Biochemist: The target is the very short patch repair endonuclease from Chryseolinea soli: MDTVTKEKRSWMMSRVGPKNTAPERILSRLLRKNKIRYRKHLKSLPGTPDFTLSELRTVIFVHGCFWHGHKNCKYYKLPDTNSVFWKQKVEANRLRDRTKSRVLKKAGWRVVTVWQCQLRKSEFLDKLFTKLTSE

The starting nanobody is: QVQLVESGGGLVQAGGSLRLSCVVSGSVSDVILMGWYRQAPGKQRELVAAISGFGSTLYVDSVKGRFTISKDNAKKTVYLQMNSLKPEDTADYFCNLRGYDGGYLEVWGQGTQVTVSS

A model of the two together, with the target as the first chain:
């Protein structure tokens, strides 16, 4: 809590977007601060989840809002240039995401998706922690 | 203000290589996507390659296998390595940044010319 929330820099504004505040690093800090054990990019699981919380039987996928098509999100706006190409690319990504989630759920995992836009909100981080620990 | 400065263009013989650089200056709270576009005389600007804030990449078919997009977060730079260049790759190459900073933001660089001679 002390390093991320108090600094108001979930995503640091050094110059060029968040090079030192990559979304996965923000989530790593939250998990470590709250003493939740995790593995990153565990290849033995379908879809290679960004975080695997074995003790909570939970996997977390961290999605960029544009690349994975976060519906009704202000960060998700298809470019006007090559719009058909981009629409098809994003739709294929969404299908792949749904397939991975379905497989993991059938294998007994709770699947949590964390969107890029959510990681900038301290209220979301508090809710996420509560969700992860309440079962 | 966010600005994009391209460099690395020039004249090169067919089969040659060039590396374009796009340096991002200023700050933006959330970079969504960066890309390289190109525009040949009399043609529309077209996507060449893109890289997301999370590092995912894609390429259009005409450059696949010959061009590589990458980034160096420490230098705030996006690169386009262009190998096996062909005369049809001749164009102005533009860097593009799409982000969010209190509102949707799109920034273009001023371009760098690549000329591939036969």
């Amino acid at each position: 809590m002390d390093t991320v929330t108090k600094e108001k820099r979930s995503w640091m504004m050094s110059r060029v977007g968040p090079k030192n505040t990559a979304p996965e690093r923000i989530l790593s800090r939250l998990l470590r601060k709250n003493k939740i054990r995790y593995r990153k990019h565990l290849k033995s699981l379908p879809g290679t989840p960004d975080f695997t919380l074995s003790e909570l039987r939970t996997v977390i996928f961290v999605h960029g809002c544009f690349w994975h098509g976060h519906k009704n999100c202000k960060y998700y706006k298809l470019p006007d240039t090559n719009s058909v190409f981009w629409k098809q690319k994003v739709e294929a990504n969404r299908l792949r995401d749904r397939t991975k989630s379905r497989v993991l759920k059938k294998a007994g995992w709770r699947v949590v998706t964390v969107w890029q836009c959510q990681l900038r909100k301290s209220e979301f981080l508090d809710k996420l922690f509560t969700k992860l620990t309440s079962e | 203000q966010v600005q994009l400065v391209e460099s690395g263009g020039g004249l090169v013989q067919a089969g040659g290589s060039l590396r374009l650089s796009c340096v991002v200056s200023g700050s933006v709270s959330d970079v969504i996507l960066m890309g390289w576009y190109r525009q040949a005389p009399g043609k529309q600007r077209e996507l060449v390659a893109a890289i997301s804030g999370f590092g995912s990449t894609l390429y259009v078919d005409s450059v696949k296998g010959r061009f590589t997009i990458s980034k160096d977060n420490a230098k705030k730079t996006v690169y386009l390595q262009m190998n096996s260049l062909k005369p049809e790759d001749t164009a102005d190459y533009f860097c593009n940044l799409r982000g969010y900073d209190g509102g949707y933001l799109e920034v273009w660089g001023q371009g760098t010319q690549v000329t591939v001679s036969s």

Structural biologist: Every structure and change in binding we discuss is predicted, not measured.

Biochemist: Numbering straight along each chain, the first step is S29Y, in CDR1. Is it likely to gain or lose affinity?

Structural biologist: Neither, by the prediction, so the starting design remains our template, the best so far. Ser29 only grazes the target's Arg120. Tyrosine hydrogen-bonds to it and lies against both it and Arg9. The pose shifts, giving the binder's Phe54 and Asn73 new contacts too, yet none of this adds up to a gain.

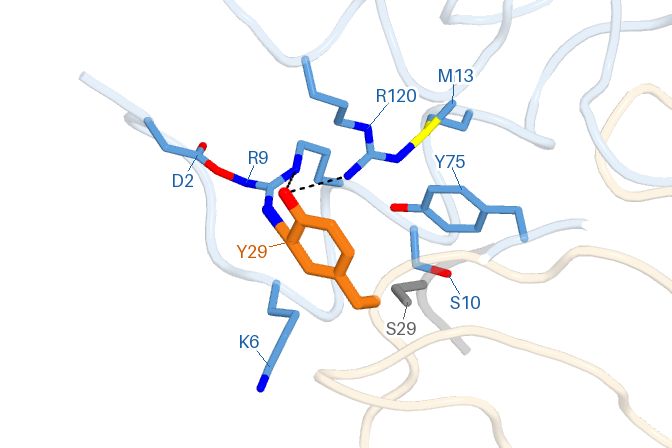
S29Y, with the old side chain gray, the new one orange, and target residues including Arg9 and Arg120 blue. The close-ups each come from a single predicted structure, whose polar contacts are dashed; some don't hold up in repeat predictions, and the text doesn't count them.

Biochemist: Does F54R, in CDR2, help or hurt, or is it neutral?

Structural biologist: It is predicted to be neutral. Phe54 rests against the target's Pro23, His63, Gly64 and Gln116. Arginine instead forms salt bridges with the target's Glu24 and Asp50, and hydrogen bonds to Thr21 and the Val62 backbone. Meanwhile, the binder's Asp30 and Ile32 lose their packing against target Tyr75, so gains and losses may cancel.

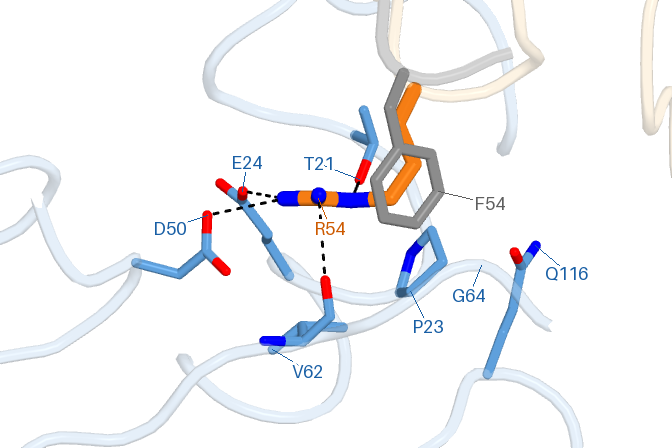
F54R, with target residues including Thr21, Pro23, Glu24 and Asp50.

Biochemist: Does S27Q weaken or strengthen the grip?

Structural biologist: The modelled grip is essentially unchanged. The pose moves, but neither serine nor glutamine at this CDR1 position stays in touch with the target.

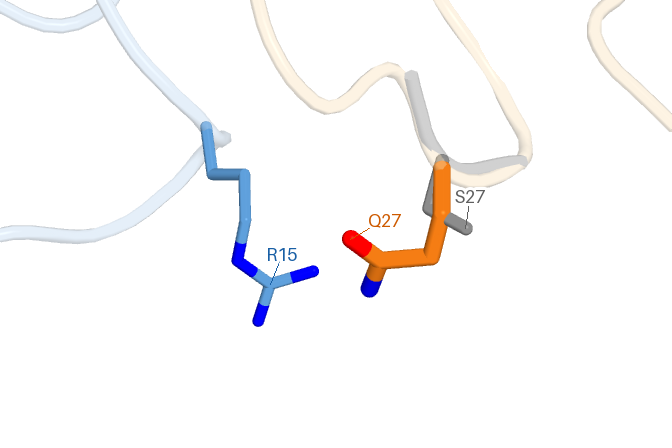
S27Q and target Arg15, with the old binder laid onto the new pose.

Biochemist: Is S52K likely to raise or lower affinity?

Structural biologist: It lowers predicted affinity sharply. Ser52, in CDR2, sits against the target's Trp67. With lysine, the binder cannot be placed reliably, so there are no new contacts to read. The long, charged side chain may simply not fit.

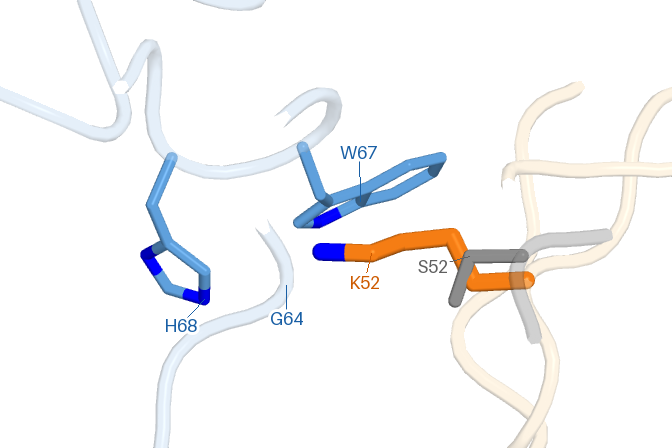
S52K laid onto the earlier design's pose, with target Gly64, Trp67 and His68.

Biochemist: How do you rate S52W?

Structural biologist: It hurts predicted binding badly. Again, serine's contact with target Trp67 gives way to an uncertain pose. Lysine and tryptophan differ in chemistry but are both large, which suggests limited room.

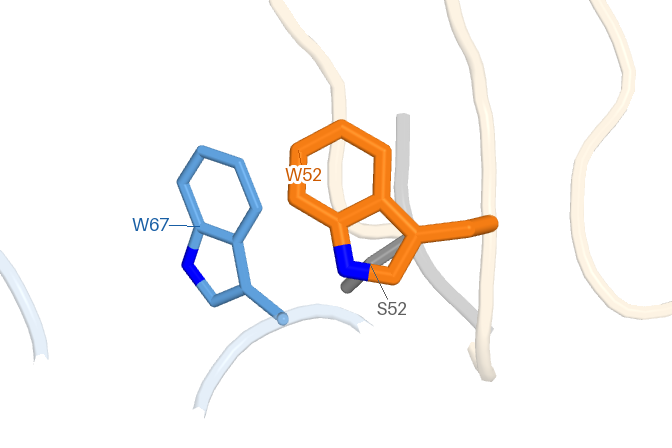
S52W, with target Trp67.

Biochemist: Does F54Y tighten or loosen the hold?

Structural biologist: Neither, in the model. In a shifted pose, tyrosine keeps the target's Pro23 and Gln116 but loses His63 and Gly64. The retained ring seems to be enough.

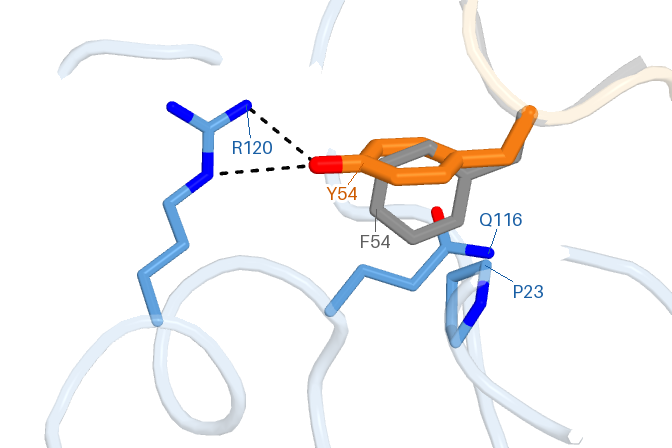
F54Y and target Pro23, Gln116 and Arg120, with the old binder laid onto the new pose.

Biochemist: Would V28Q gain or lose affinity?

Structural biologist: Predicted affinity holds. In CDR1, Val28 just brushes the target's Val16, and glutamine, in a shifted pose, just brushes Met13. Neither seems to contribute much.

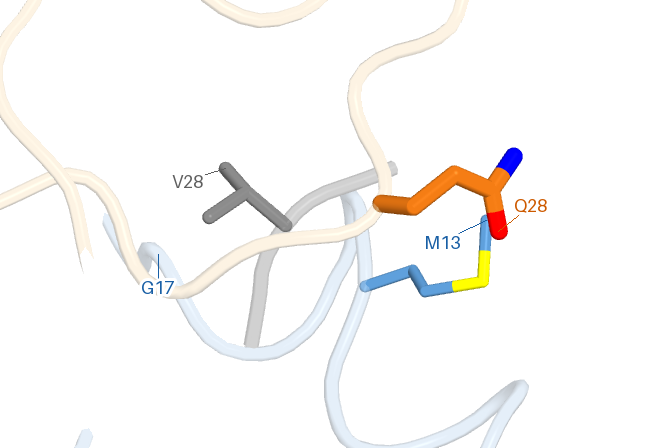
V28Q, with target Met13 and Gly17.

Biochemist: Is D30W helpful, harmful or neutral?

Structural biologist: Harmful, by the prediction. Asp30, in CDR1, sits against the target's Tyr75 and forms a salt bridge with Arg120. Tryptophan touches Arg120 and Gln116, but gives up Tyr75 and the charge pairing. The shifted pose picks up contacts elsewhere, including a hydrogen bond from binder Tyr100 to target Lys74, which apparently cannot make up the loss.

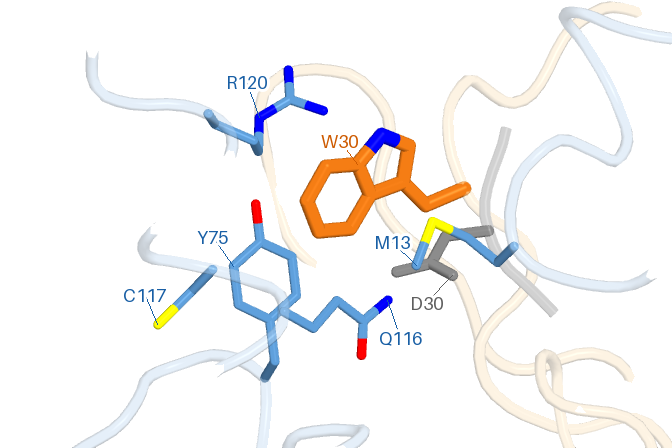
D30W, with target residues including Tyr75, Gln116 and Arg120.

Biochemist: What does S29Q do to the grip?

Structural biologist: It strengthens the predicted grip, and this variant becomes the template. Where serine hardly reaches the target's Arg120, Gln29 rests against it and makes a backbone hydrogen bond to it. In the adjusted pose, binder Val31 also gains a backbone hydrogen bond to target Gln116. Since tyrosine contacts Arg120 without benefit, the gain may come from how the CDR1 backbone settles.

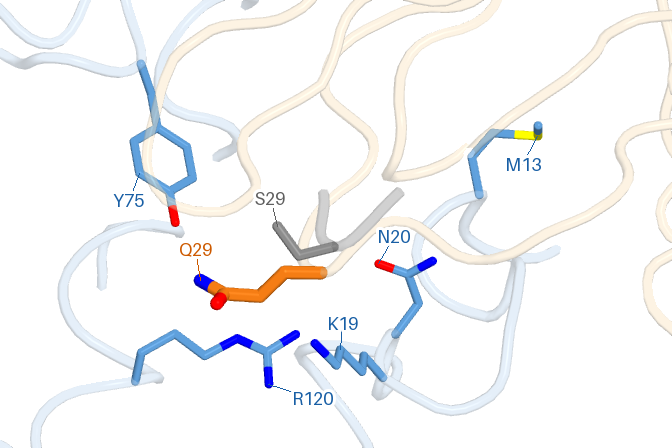
S29Q, with target residues including Met13, Tyr75 and Arg120.

Biochemist: Is L58D likely to gain or lose affinity?

Structural biologist: It is expected to lose affinity, so the template stays. Leu58, in CDR2, lies against the target's Trp67, Phe85, Trp86 and Lys89. Aspartate keeps Trp67 and forms a salt bridge with Lys89, but lets go of Phe85 and Trp86. The pose also shifts, and the bond from binder Val31 to target Gln116 is lost, which may tip the balance.

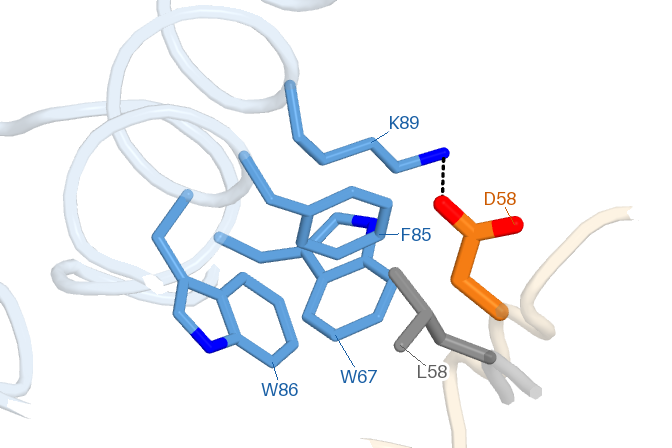
L58D, with target Trp67, Phe85, Trp86 and Lys89.

Biochemist: How do you rate S52D?

Structural biologist: It helps predicted binding and joins S29Q in the template. Aspartate lies against target Trp67 just as serine does, though the pose moves. Its compactness fits the idea of limited room, but the contacts don't explain the gain.

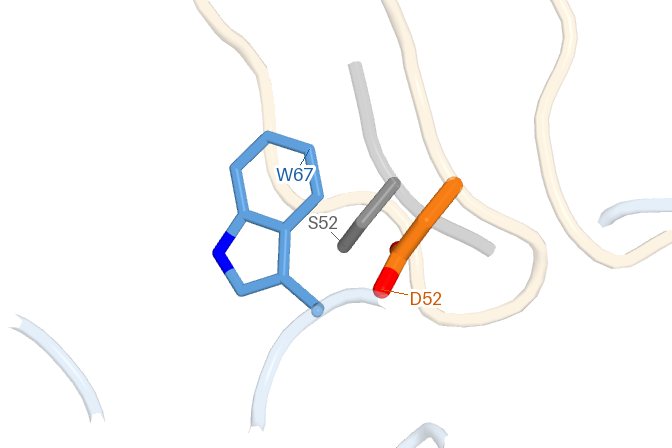
S52D, with target Trp67.

Biochemist: Does D52Y weaken or strengthen the hold?

Structural biologist: It greatly weakens the modelled hold, so Asp52 stays. Aspartate fits against target Trp67, whereas tyrosine leaves no dependable pose. As with lysine and tryptophan, bulk is the likely problem.

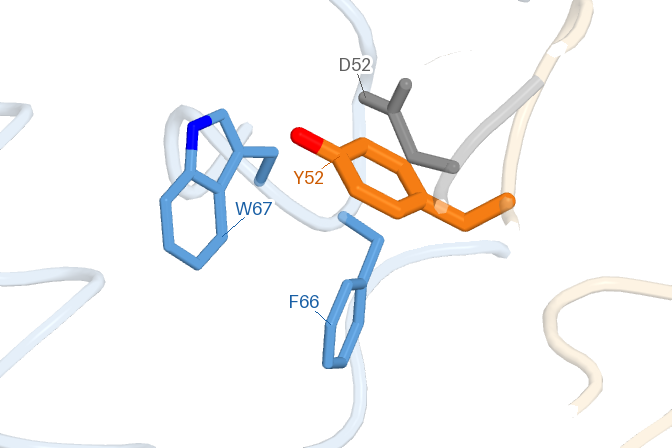
D52Y, with target Phe66 and Trp67.

Biochemist: On the current template, would L58D gain or lose affinity?

Structural biologist: It is predicted to gain, and the mutation is carried forward. Aspartate again trades leucine's contacts with target Phe85 and Trp86 for a salt bridge with Lys89. This time the shifted pose keeps binder Val31's hydrogen bond, and framework Leu47 gains packing against target Asn82. The two templates differ only at position 52, so Asp52 seems to allow a pose in which the trade pays.

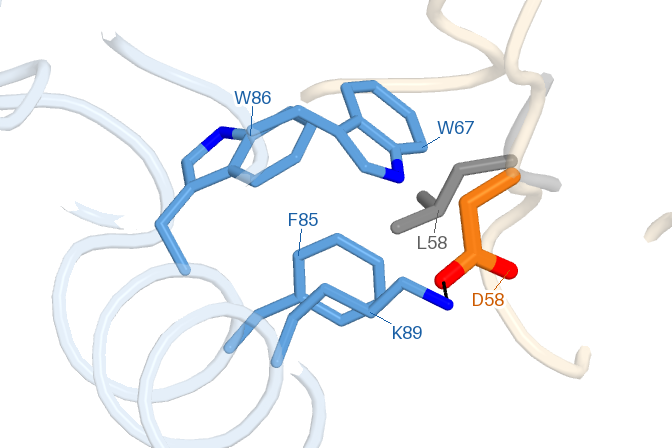
L58D, with target Trp67, Phe85, Trp86 and Lys89.

Biochemist: Does A50V help, hurt or do neither?

Structural biologist: It is predicted to hurt a great deal. Ala50, in CDR2, touches the target's Trp86, and valine touches Trp67 as well. The contacts alone don't explain the loss, though a branched side chain may crowd those rings.

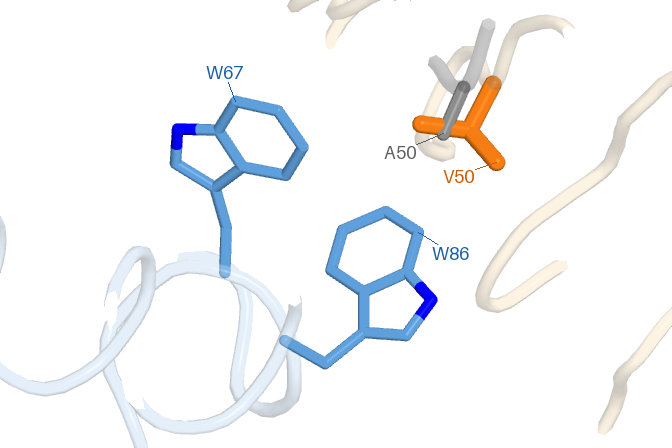
A50V, with target Trp67 and Trp86.

Biochemist: Does F54S tighten or loosen the grip?

Structural biologist: It loosens the predicted grip severely. In this template, Phe54 spans the target's Pro23, Val62, His63, Gly64 and Gln116, and with serine no reliable pose emerges. Since tyrosine and arginine are tolerated in the starting design, the site probably needs a side chain large enough to reach across it.

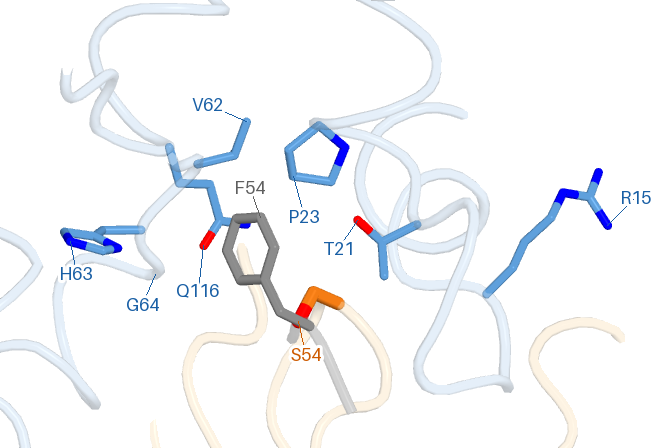
F54S, with target residues including Pro23, Val62, His63, Gly64 and Gln116.

Biochemist: Which design comes out best overall?

Structural biologist: S29Q+S52D+L58D, which has a confidently modelled interface and is predicted to bind far better than the start: QVQLVESGGGLVQAGGSLRLSCVVSGSVQDVILMGWYRQAPGKQRELVAAIDGFGSTDYVDSVKGRFTISKDNAKKTVYLQMNSLKPEDTADYFCNLRGYDGGYLEVWGQGTQVTVSS

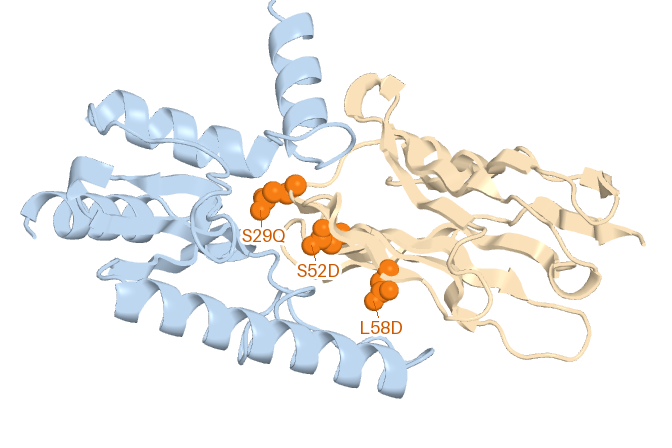
The whole final complex, with the target pale blue, the binder pale orange, and the changed side chains as orange spheres.

Biochemist: What does this target want from a binder?

Structural biologist: The predictions favor nonpolar cover for the target's aromatic Phe66, Trp67, Tyr75, Phe85 and Trp86, supplied by the binder's Ile32, Leu33, Leu47 and Ala50. CDR3 adds Arg98, Tyr100 and Tyr104 along the target loop from Lys74 to Pro79, though no mutation tests them.

In CDR1, the predictions favor Gln29 and an acidic Asp30 at the target's Arg120, with Val31 bonded through its backbone to target Gln116. In CDR2, they favor a tiny residue at 50, a compact aspartate at 52, a large side chain at 54, and aspartate at 58 facing target Lys89, provided Asp52 is present. They argue against bulk at 50 or 52, shrinking 54 to serine, and trading the salt bridge at 30 for tryptophan.